# Fitting a nanobody to the helical surface of SdhE

A binder to this site on the FAD assembly factor SdhE, from Alphaproteobacteria, has to cover greasy helical side chains while accommodating the charged and polar groups beside them. Burying the former pays, whereas burying the latter without a partner costs energy. Everything here was computed, so structures and binding outcomes alike are predictions rather than measurements.

Target sequence: MAGHMNRELLLKEVKYRASYRGTLELDNVCRSLLPHLESLDDAELAAIAELLQQGENHLMSWLVEGGDVPEEWQLQVGLVRHFFKNRDKAVA

Starting nanobody: QVQLQESGGGLVQAGGSLRLSCAASGSLTDGDIAGWYRQAPGKQREFVAISKLGGTIYAGSVKGRFTISRDNAKNTVYLQMNSLEPEDTAVYYCNVDQGSGSYWGQGTQVTVSA

Predicted complex (target, then binder):
């Protein structure tokens, strides 16, 4: 899908998909994106939105369980995991 | 285990510039996420900038004034800070995330006087 034309709708979509996951573990990892969404440009937001549309089992494997990440998702998965790893340091 | 050492902090008047450096003891690769965070007195540590494959990301408060860069051959991450404001006063921390681990420096103080 081509990128979204409206940044406000894209932000709303990413916020929704990061906030409503099927497990607590995945929910916590994805919610770590929320403080940083305004810092992402439209291309990065669109890429994150596409990642968050992938199947729940895939996202669990990639983001929570440390499974192998397909090349096409490695950058987005890496970014989500980065913010998750650093969320506690930023709170302190 | 990667050890990080920041340098370049100091006292500067508002409107001035500083360049921070972060030397890493281990190899930096393009796949690593390198970044800067800061913590002002009484506040939570906050995101400033990261450099990753695909580009850079900046906090809104520093966009257009700060530039992150890196030289993997020298295992060094930089933060060029221009148009400094008193609100930029903080301890600045270097961060390198190599997937399996996230490593932090001890921090360098930046103080911006009115």
């Amino acid at each position: 899908m081509a990128g979204h034309m409206n940044r406000e709708l894209l932000l709303k979509e990413v916020k929704y998909r990061a906030s409503y996951r099927g497990t607590l573990e995945l929910d916590n990892v994805c919610r770590s994106l929320l403080p940083h969404l305004e810092s992402l440009d439209d291309a990065e937001l669109a890429a994150i939105a596409e990642l968050l549309q992938q199947g729940e089992n895939h996202l669990m494997s990639w983001l929570v369980e440390g499974g192998d990440v397909p090349e096409e998702w490695q950058l987005q998965v890496g970014l989500v995991r980065h913010f998750f790893k650093n969320r506690d340091k930023a709170v302190a | 285990q990667v050890q990080l050492q920041e340098s370049g902090g100091g006292l500067v008047q508002a409107g001035g510039s500083l360049r921070l450096s972060c030397a890493a003891s281990g190899s930096l690769t393009d796949g690593d996420i390198a970044g800067w965070y800061r913590q002002a007195p009484g506040k939570q540590r906050e995101f400033v900038a990261i450099s990753k494959l695909g580009g850079t990301i900046y906090a809104g408060s520093v966009k257009g004034r700060f530039t992150i860069s890196r030289d993997n051959a020298k295992n060094t991450v930089y933060l060029q800070m221009n148009s400094l404001e008193p609100e930029d006063t903080a301890v600045y921390y270097c961060n390198v995330d190599q997937g399996s681990g996230s490593y932090w420096g001890q921090g360098t103080q930046v103080t911006v006087s009115a």

Numbering runs sequentially along each chain, not by an antibody scheme. All mutations were in the nanobody, and each mutant was built on and compared with the current lead.

At the start, the nanobody's Ile33 (CDR1) packed on target His82, while Ile50 and Ile57 (CDR2) lay against target Phe83 and Leu79, respectively. In CDR3, Asp97 hydrogen-bonded to target His82 and formed a salt bridge with target Lys85.

## CDR3 and the flanking isoleucines

The mutant combining I57H and G99L was predicted to be strongly deleterious. Ile57 had covered target Leu79, and the Gly99 backbone had hydrogen-bonded to target Lys85. The mutant could not be placed reliably, so polarity at 57 and crowding at 99 were only possible explanations.

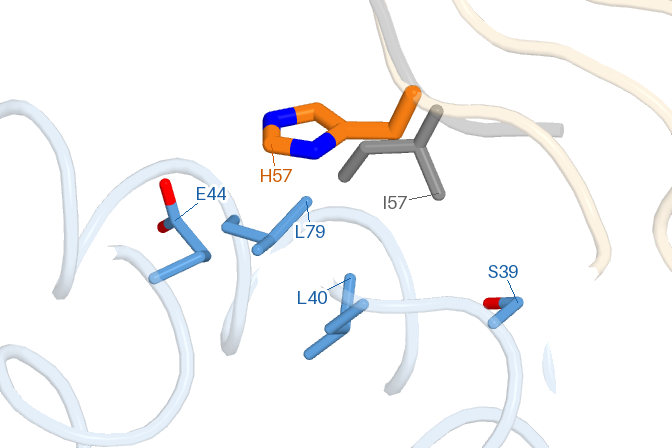
I57H near target Ser39, Leu40, Glu44 and Leu79, with the old side chain gray, the new one orange and target residues blue. The close-ups each come from a single predicted structure, whose polar contacts are dashed; some don't hold up in repeat predictions, and the text doesn't count them.

D97H with G99E was also predicted to be highly deleterious, and gave no trustworthy complex. Histidine removed the negative charge facing target Lys85, and a glutamate two positions along apparently could not substitute.

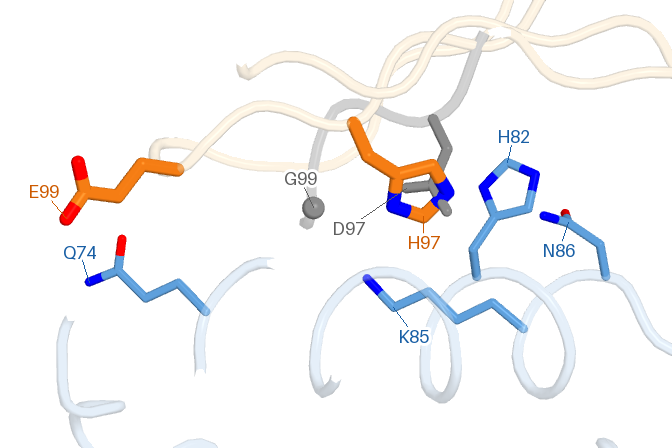
D97H and G99E beside target His82, Lys85 and Asn86.

For I33V plus D97W, the prediction was severely deleterious. The binding mode was uncertain, but both positions had touched target His82, and shrinking one while making the other bulky and uncharged may have spoiled that fit.

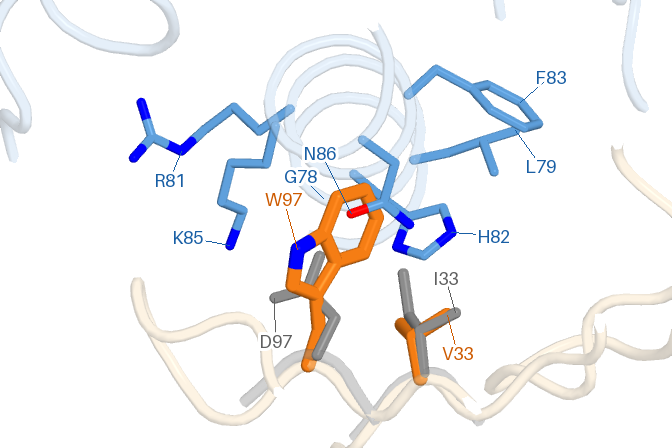
I33V and D97W overlaid on the earlier pose around target His82, Phe83 and Lys85.

S100P and G101D together were predicted to be beneficial, and became the current lead. Pro100 only grazed target Lys85, as serine had, Asp101 made no lasting contact, and Ser102 lost its hydrogen bond to target Asn86. The contacts did not explain the gain, though a stiffer CDR3 might have contributed.

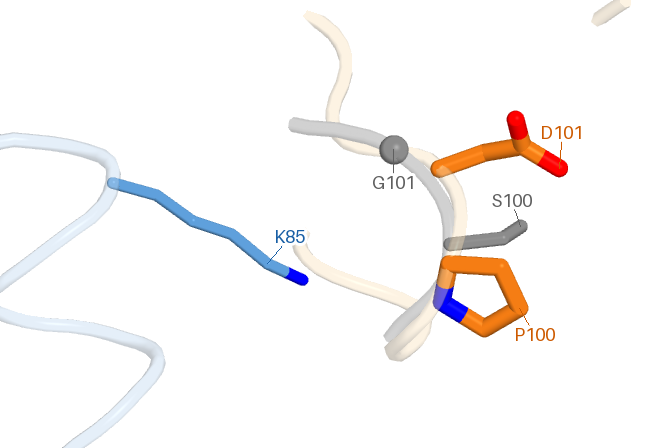
S100P and G101D near target Lys85.

Pairing D97L with P100N was predicted to be strongly deleterious. Leu97 packed on target His82 and Lys85 but could supply neither the hydrogen bond nor the salt bridge. The backbone bond to Lys85 moved from Gly99 to Asn100, and Ser102 regained its bond to target Asn86, seemingly too little compensation.

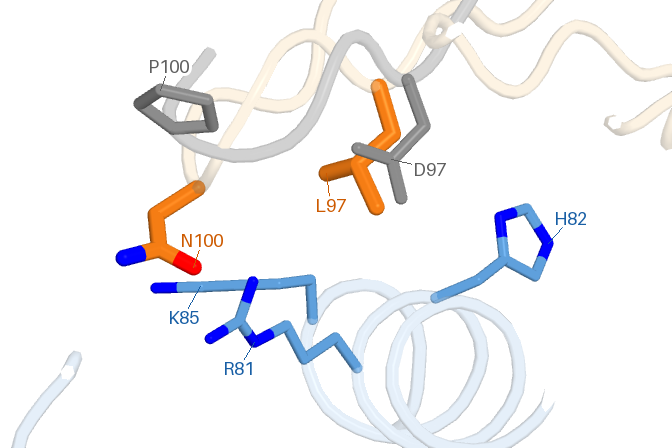
D97L and P100N with target Arg81, His82 and Lys85.

I57L with D97T came out deleterious in the prediction. Leu57 traded target Ser39 for Phe83 while staying on Leu40 and Leu79. Thr97 kept the hydrogen bond to target His82 but lost the salt bridge. Retaining a polar partner for the histidine may have limited the damage.

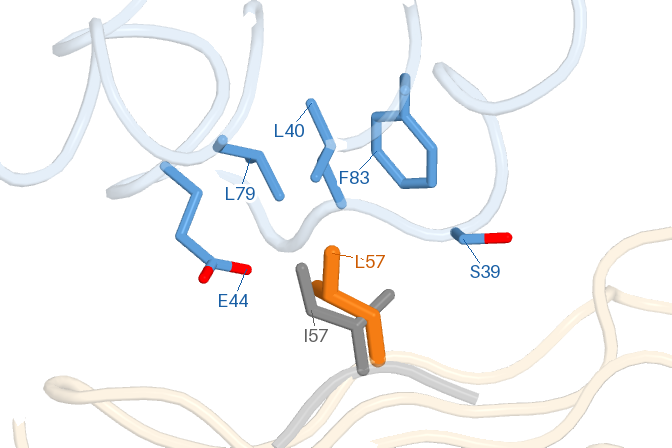
I57L among target Ser39, Leu40, Leu79 and Phe83.

## CDR2 and the surface around target Leu75 and Leu79

The next mutant, K52M with P100W, was predicted to be beneficial and took over as the current lead. Lys52 had formed a salt bridge with target Glu44 and touched Leu79. Methionine gave up the charge and spread across target Leu75, Gly78 and Leu79, a good match for a flexible, nonpolar chain. The pose shifted, bringing framework residues Tyr37, Gln39 and Arg45 into new contacts with the target's C-terminal end. Trp100 merely brushed target Lys85, making Met52 the likelier contributor, although it was not tested alone.

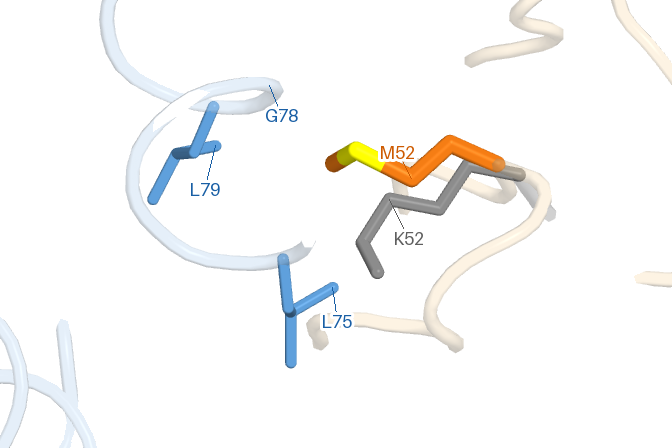
K52M against target Leu75, Gly78 and Leu79, with the earlier binder overlaid on the new pose.

L28I and T56P were jointly predicted to be highly deleterious. Position 28 in CDR1 stayed clear of the target, and position 56 in CDR2 hardly reached it. Yet Gln39 and Arg45 lost contacts at the target's tail, perhaps because proline altered the loop and tilted the nanobody.

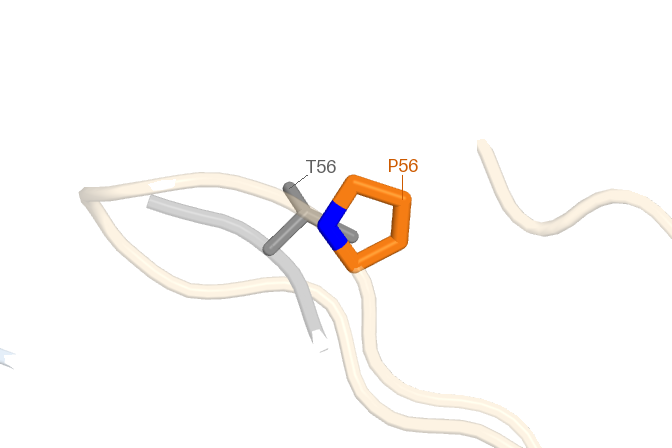
T56P, with no target residue close enough to be drawn.

A severely deleterious prediction followed for I50N with A59P, which had no dependable pose. Ile50 had packed on target His82 and Phe83, rings that a small amide would probably cover poorly. Ala59 had only skimmed target Ser39, but proline could have disturbed the backbone there.

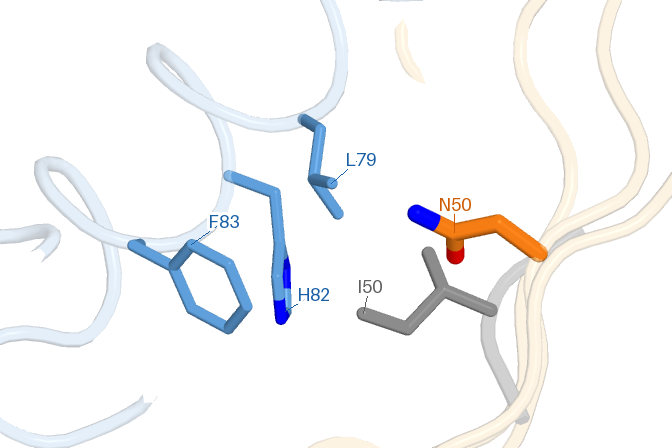
I50N facing target Leu79, His82 and Phe83.

M52L plus I57L was predicted to be strongly deleterious. Leu52 kept target Leu75 and Gly78 but no longer reached Leu79, while Leu57 exchanged target Leu75 for Leu40. Framework contacts with the target's tail were lost too. Both positions stayed hydrophobic, suggesting that shape and reach mattered.

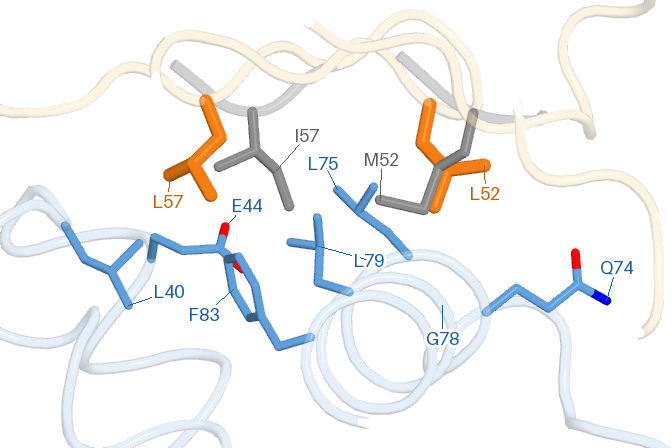
M52L and I57L around target Leu40, Leu75, Gly78 and Leu79.

The combination of I57S and D101Y was predicted to be deleterious. Ser57 hydrogen-bonded to target Glu44 but gave up the packing on Leu75 and Leu79, probably a poor exchange. Tyr101 scarcely touched target Lys85, and Ile33 slipped off target His82.

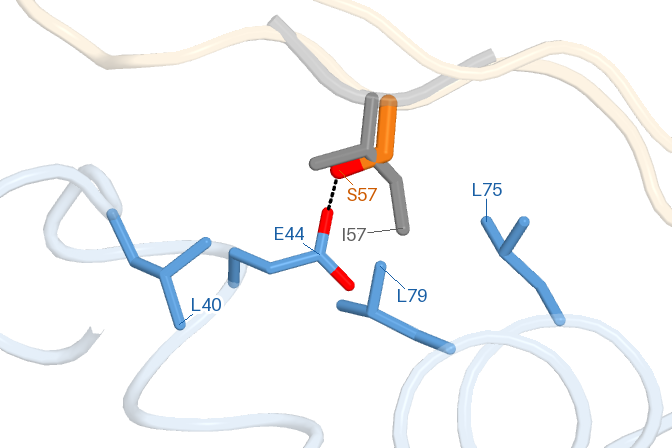
I57S near target Glu44, Leu75 and Leu79.

## The central rings and the edges of the site

With A59T and S102L, the predicted effect was highly deleterious. Thr59 remained marginal at target Ser39. In CDR3, Leu102 packed on target Lys85 and Asn86 but could not replace serine's hydrogen bond to that asparagine. Tyr37 and Arg45 also lost contacts near the target's tail. Since an earlier lead had improved without the Ser102 bond, its loss may not have been the whole cause.

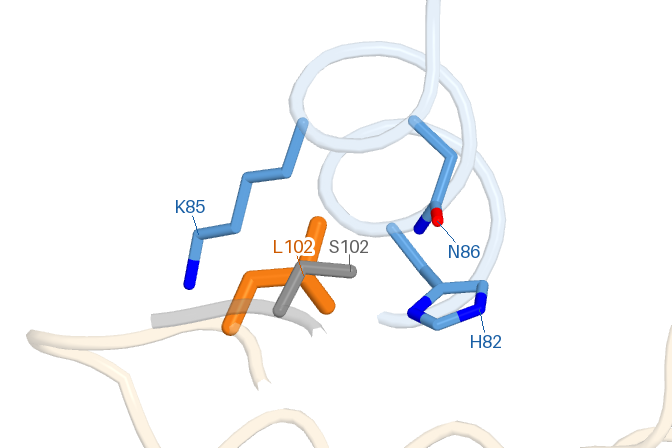
S102L beside target His82, Lys85 and Asn86.

I33N with I50S was predicted to be severely deleterious, leaving no credible arrangement of the two proteins. Small polar groups presumably stripped the hydrophobic cover from target His82 and Phe83.

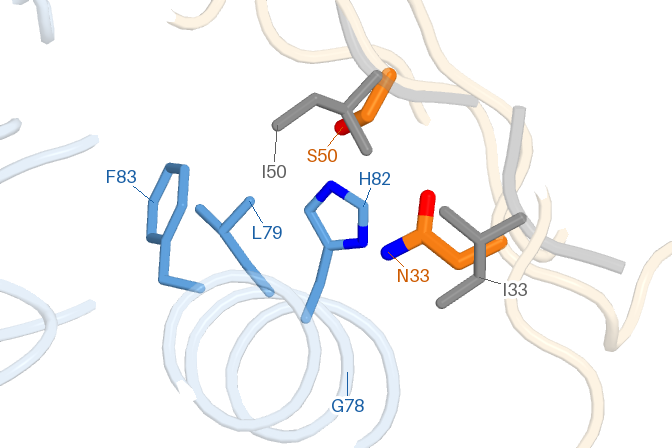
I33N and I50S opposite target Leu79, His82 and Phe83.

I57F and N95Q together were predicted to be neutral, so the current lead stayed. Phe57 packed on target Glu44, Leu75 and Leu79 just as isoleucine had, suggesting room for a ring. Gln95 in CDR3 lost the hydrogen bond that Asn95 had made to target Asn86, though opposing effects could have cancelled.

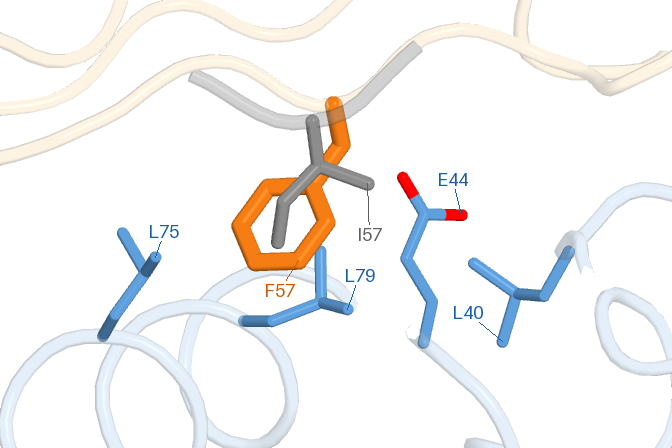
I57F against target Glu44, Leu75 and Leu79.

For D97V with G99A, the prediction was deleterious. In this lead, Asp97 had hydrogen-bonded to target His82 and Asn86, whereas valine kept only the packing on Lys85. Ala99 preserved the backbone bond to Lys85, pointing to position 97 as the likelier cause, and framework contacts with the target's tail also fell away.

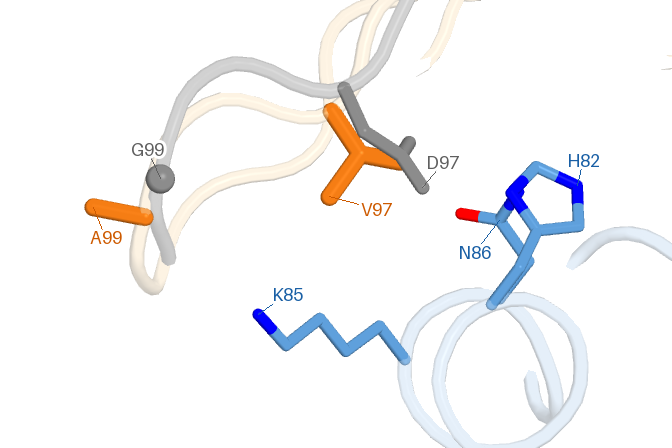
D97V and G99A near target His82, Lys85 and Asn86.

G54S with W100P was predicted to be beneficial and became the current lead. In CDR2, Gly54 had hardly touched target Leu75, while serine packed on both Gln74 and Leu75, plausibly filling a small gap at a partly polar rim. The restored Pro100 remained peripheral to target Lys85 but may have helped through loop shape.

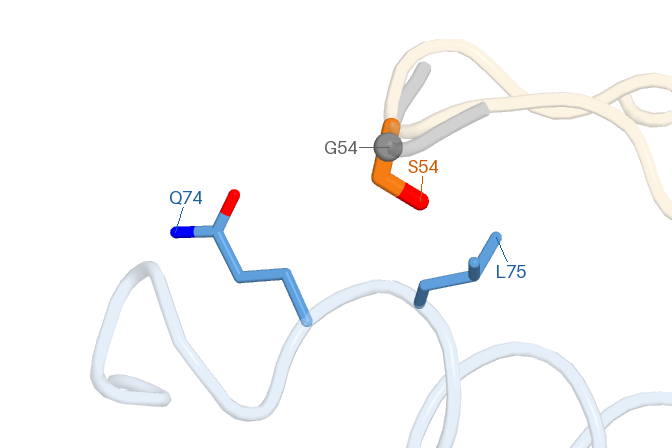
G54S beside target Gln74 and Leu75.

D97R with P100Y was predicted to be strongly deleterious. The nanobody adopted a different pose, with Arg97 contacting target Ser39, Glu44 and Phe83, and Tyr100 lying on target Pro35, His36 and Ala90. A positive charge probably suited the original spot beside target Lys85 poorly.

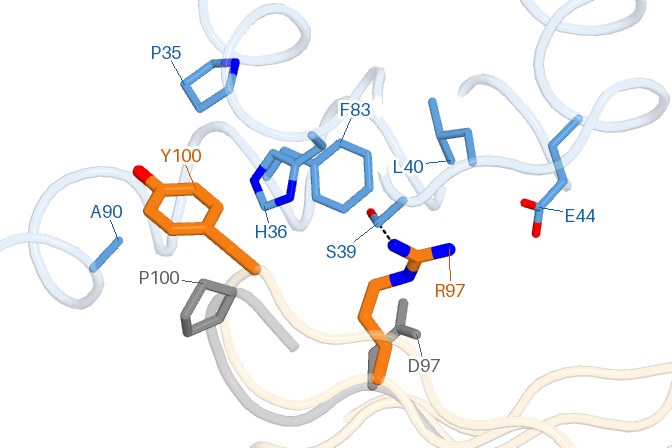
D97R and P100Y with target His36, Ser39, Glu44 and Phe83, the earlier binder overlaid on the new pose.

## The interface as a whole

The best design carried K52M, G54S, S100P and G101D. It was predicted to bind far better than the start, with a confidently modelled interface.

Final nanobody: QVQLQESGGGLVQAGGSLRLSCAASGSLTDGDIAGWYRQAPGKQREFVAISMLSGTIYAGSVKGRFTISRDNAKNTVYLQMNSLEPEDTAVYYCNVDQGPDSYWGQGTQVTVSA

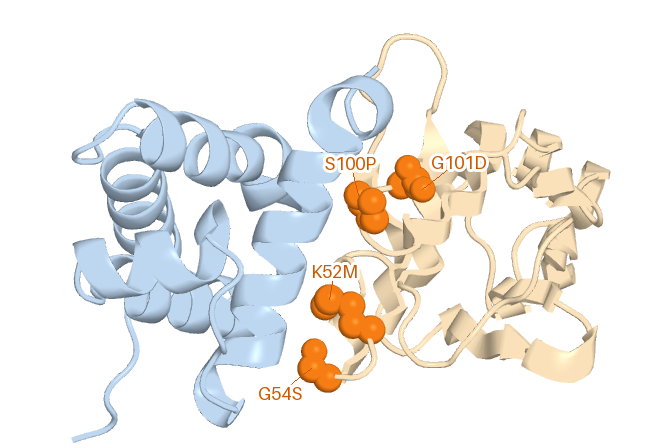
The final complex, with the target pale blue, the binder pale orange and side chains differing from the start as orange spheres.

The predictions favored hydrophobic cover at the center of the site: binder Ile33 and Ile50 over target His82 and Phe83, and a long, flexible Met52 across target Leu75, Gly78 and Leu79. Binder position 57 suited isoleucine and appeared to tolerate phenylalanine, while a small serine fitted at 54.

Around target His82, Lys85 and Asn86, they favored short polar partners, above all binder Asp97, supported by Asn95, Ser102 and the Gly99 backbone. Its hydrogen bonds persisted in the best design even though its salt bridge did not. Binder positions 100 and 101 contributed little direct contact, and framework residues Tyr37, Gln39, Arg45 and Trp104 held the target's C-terminal end.

Because mutations came in pairs, individual effects remained inferences. With that caveat, the predictions argued against replacing Asp97, putting polar residues at 33, 50 or 57, using leucine at 52, 57 or 102, and introducing proline at 56 or 59.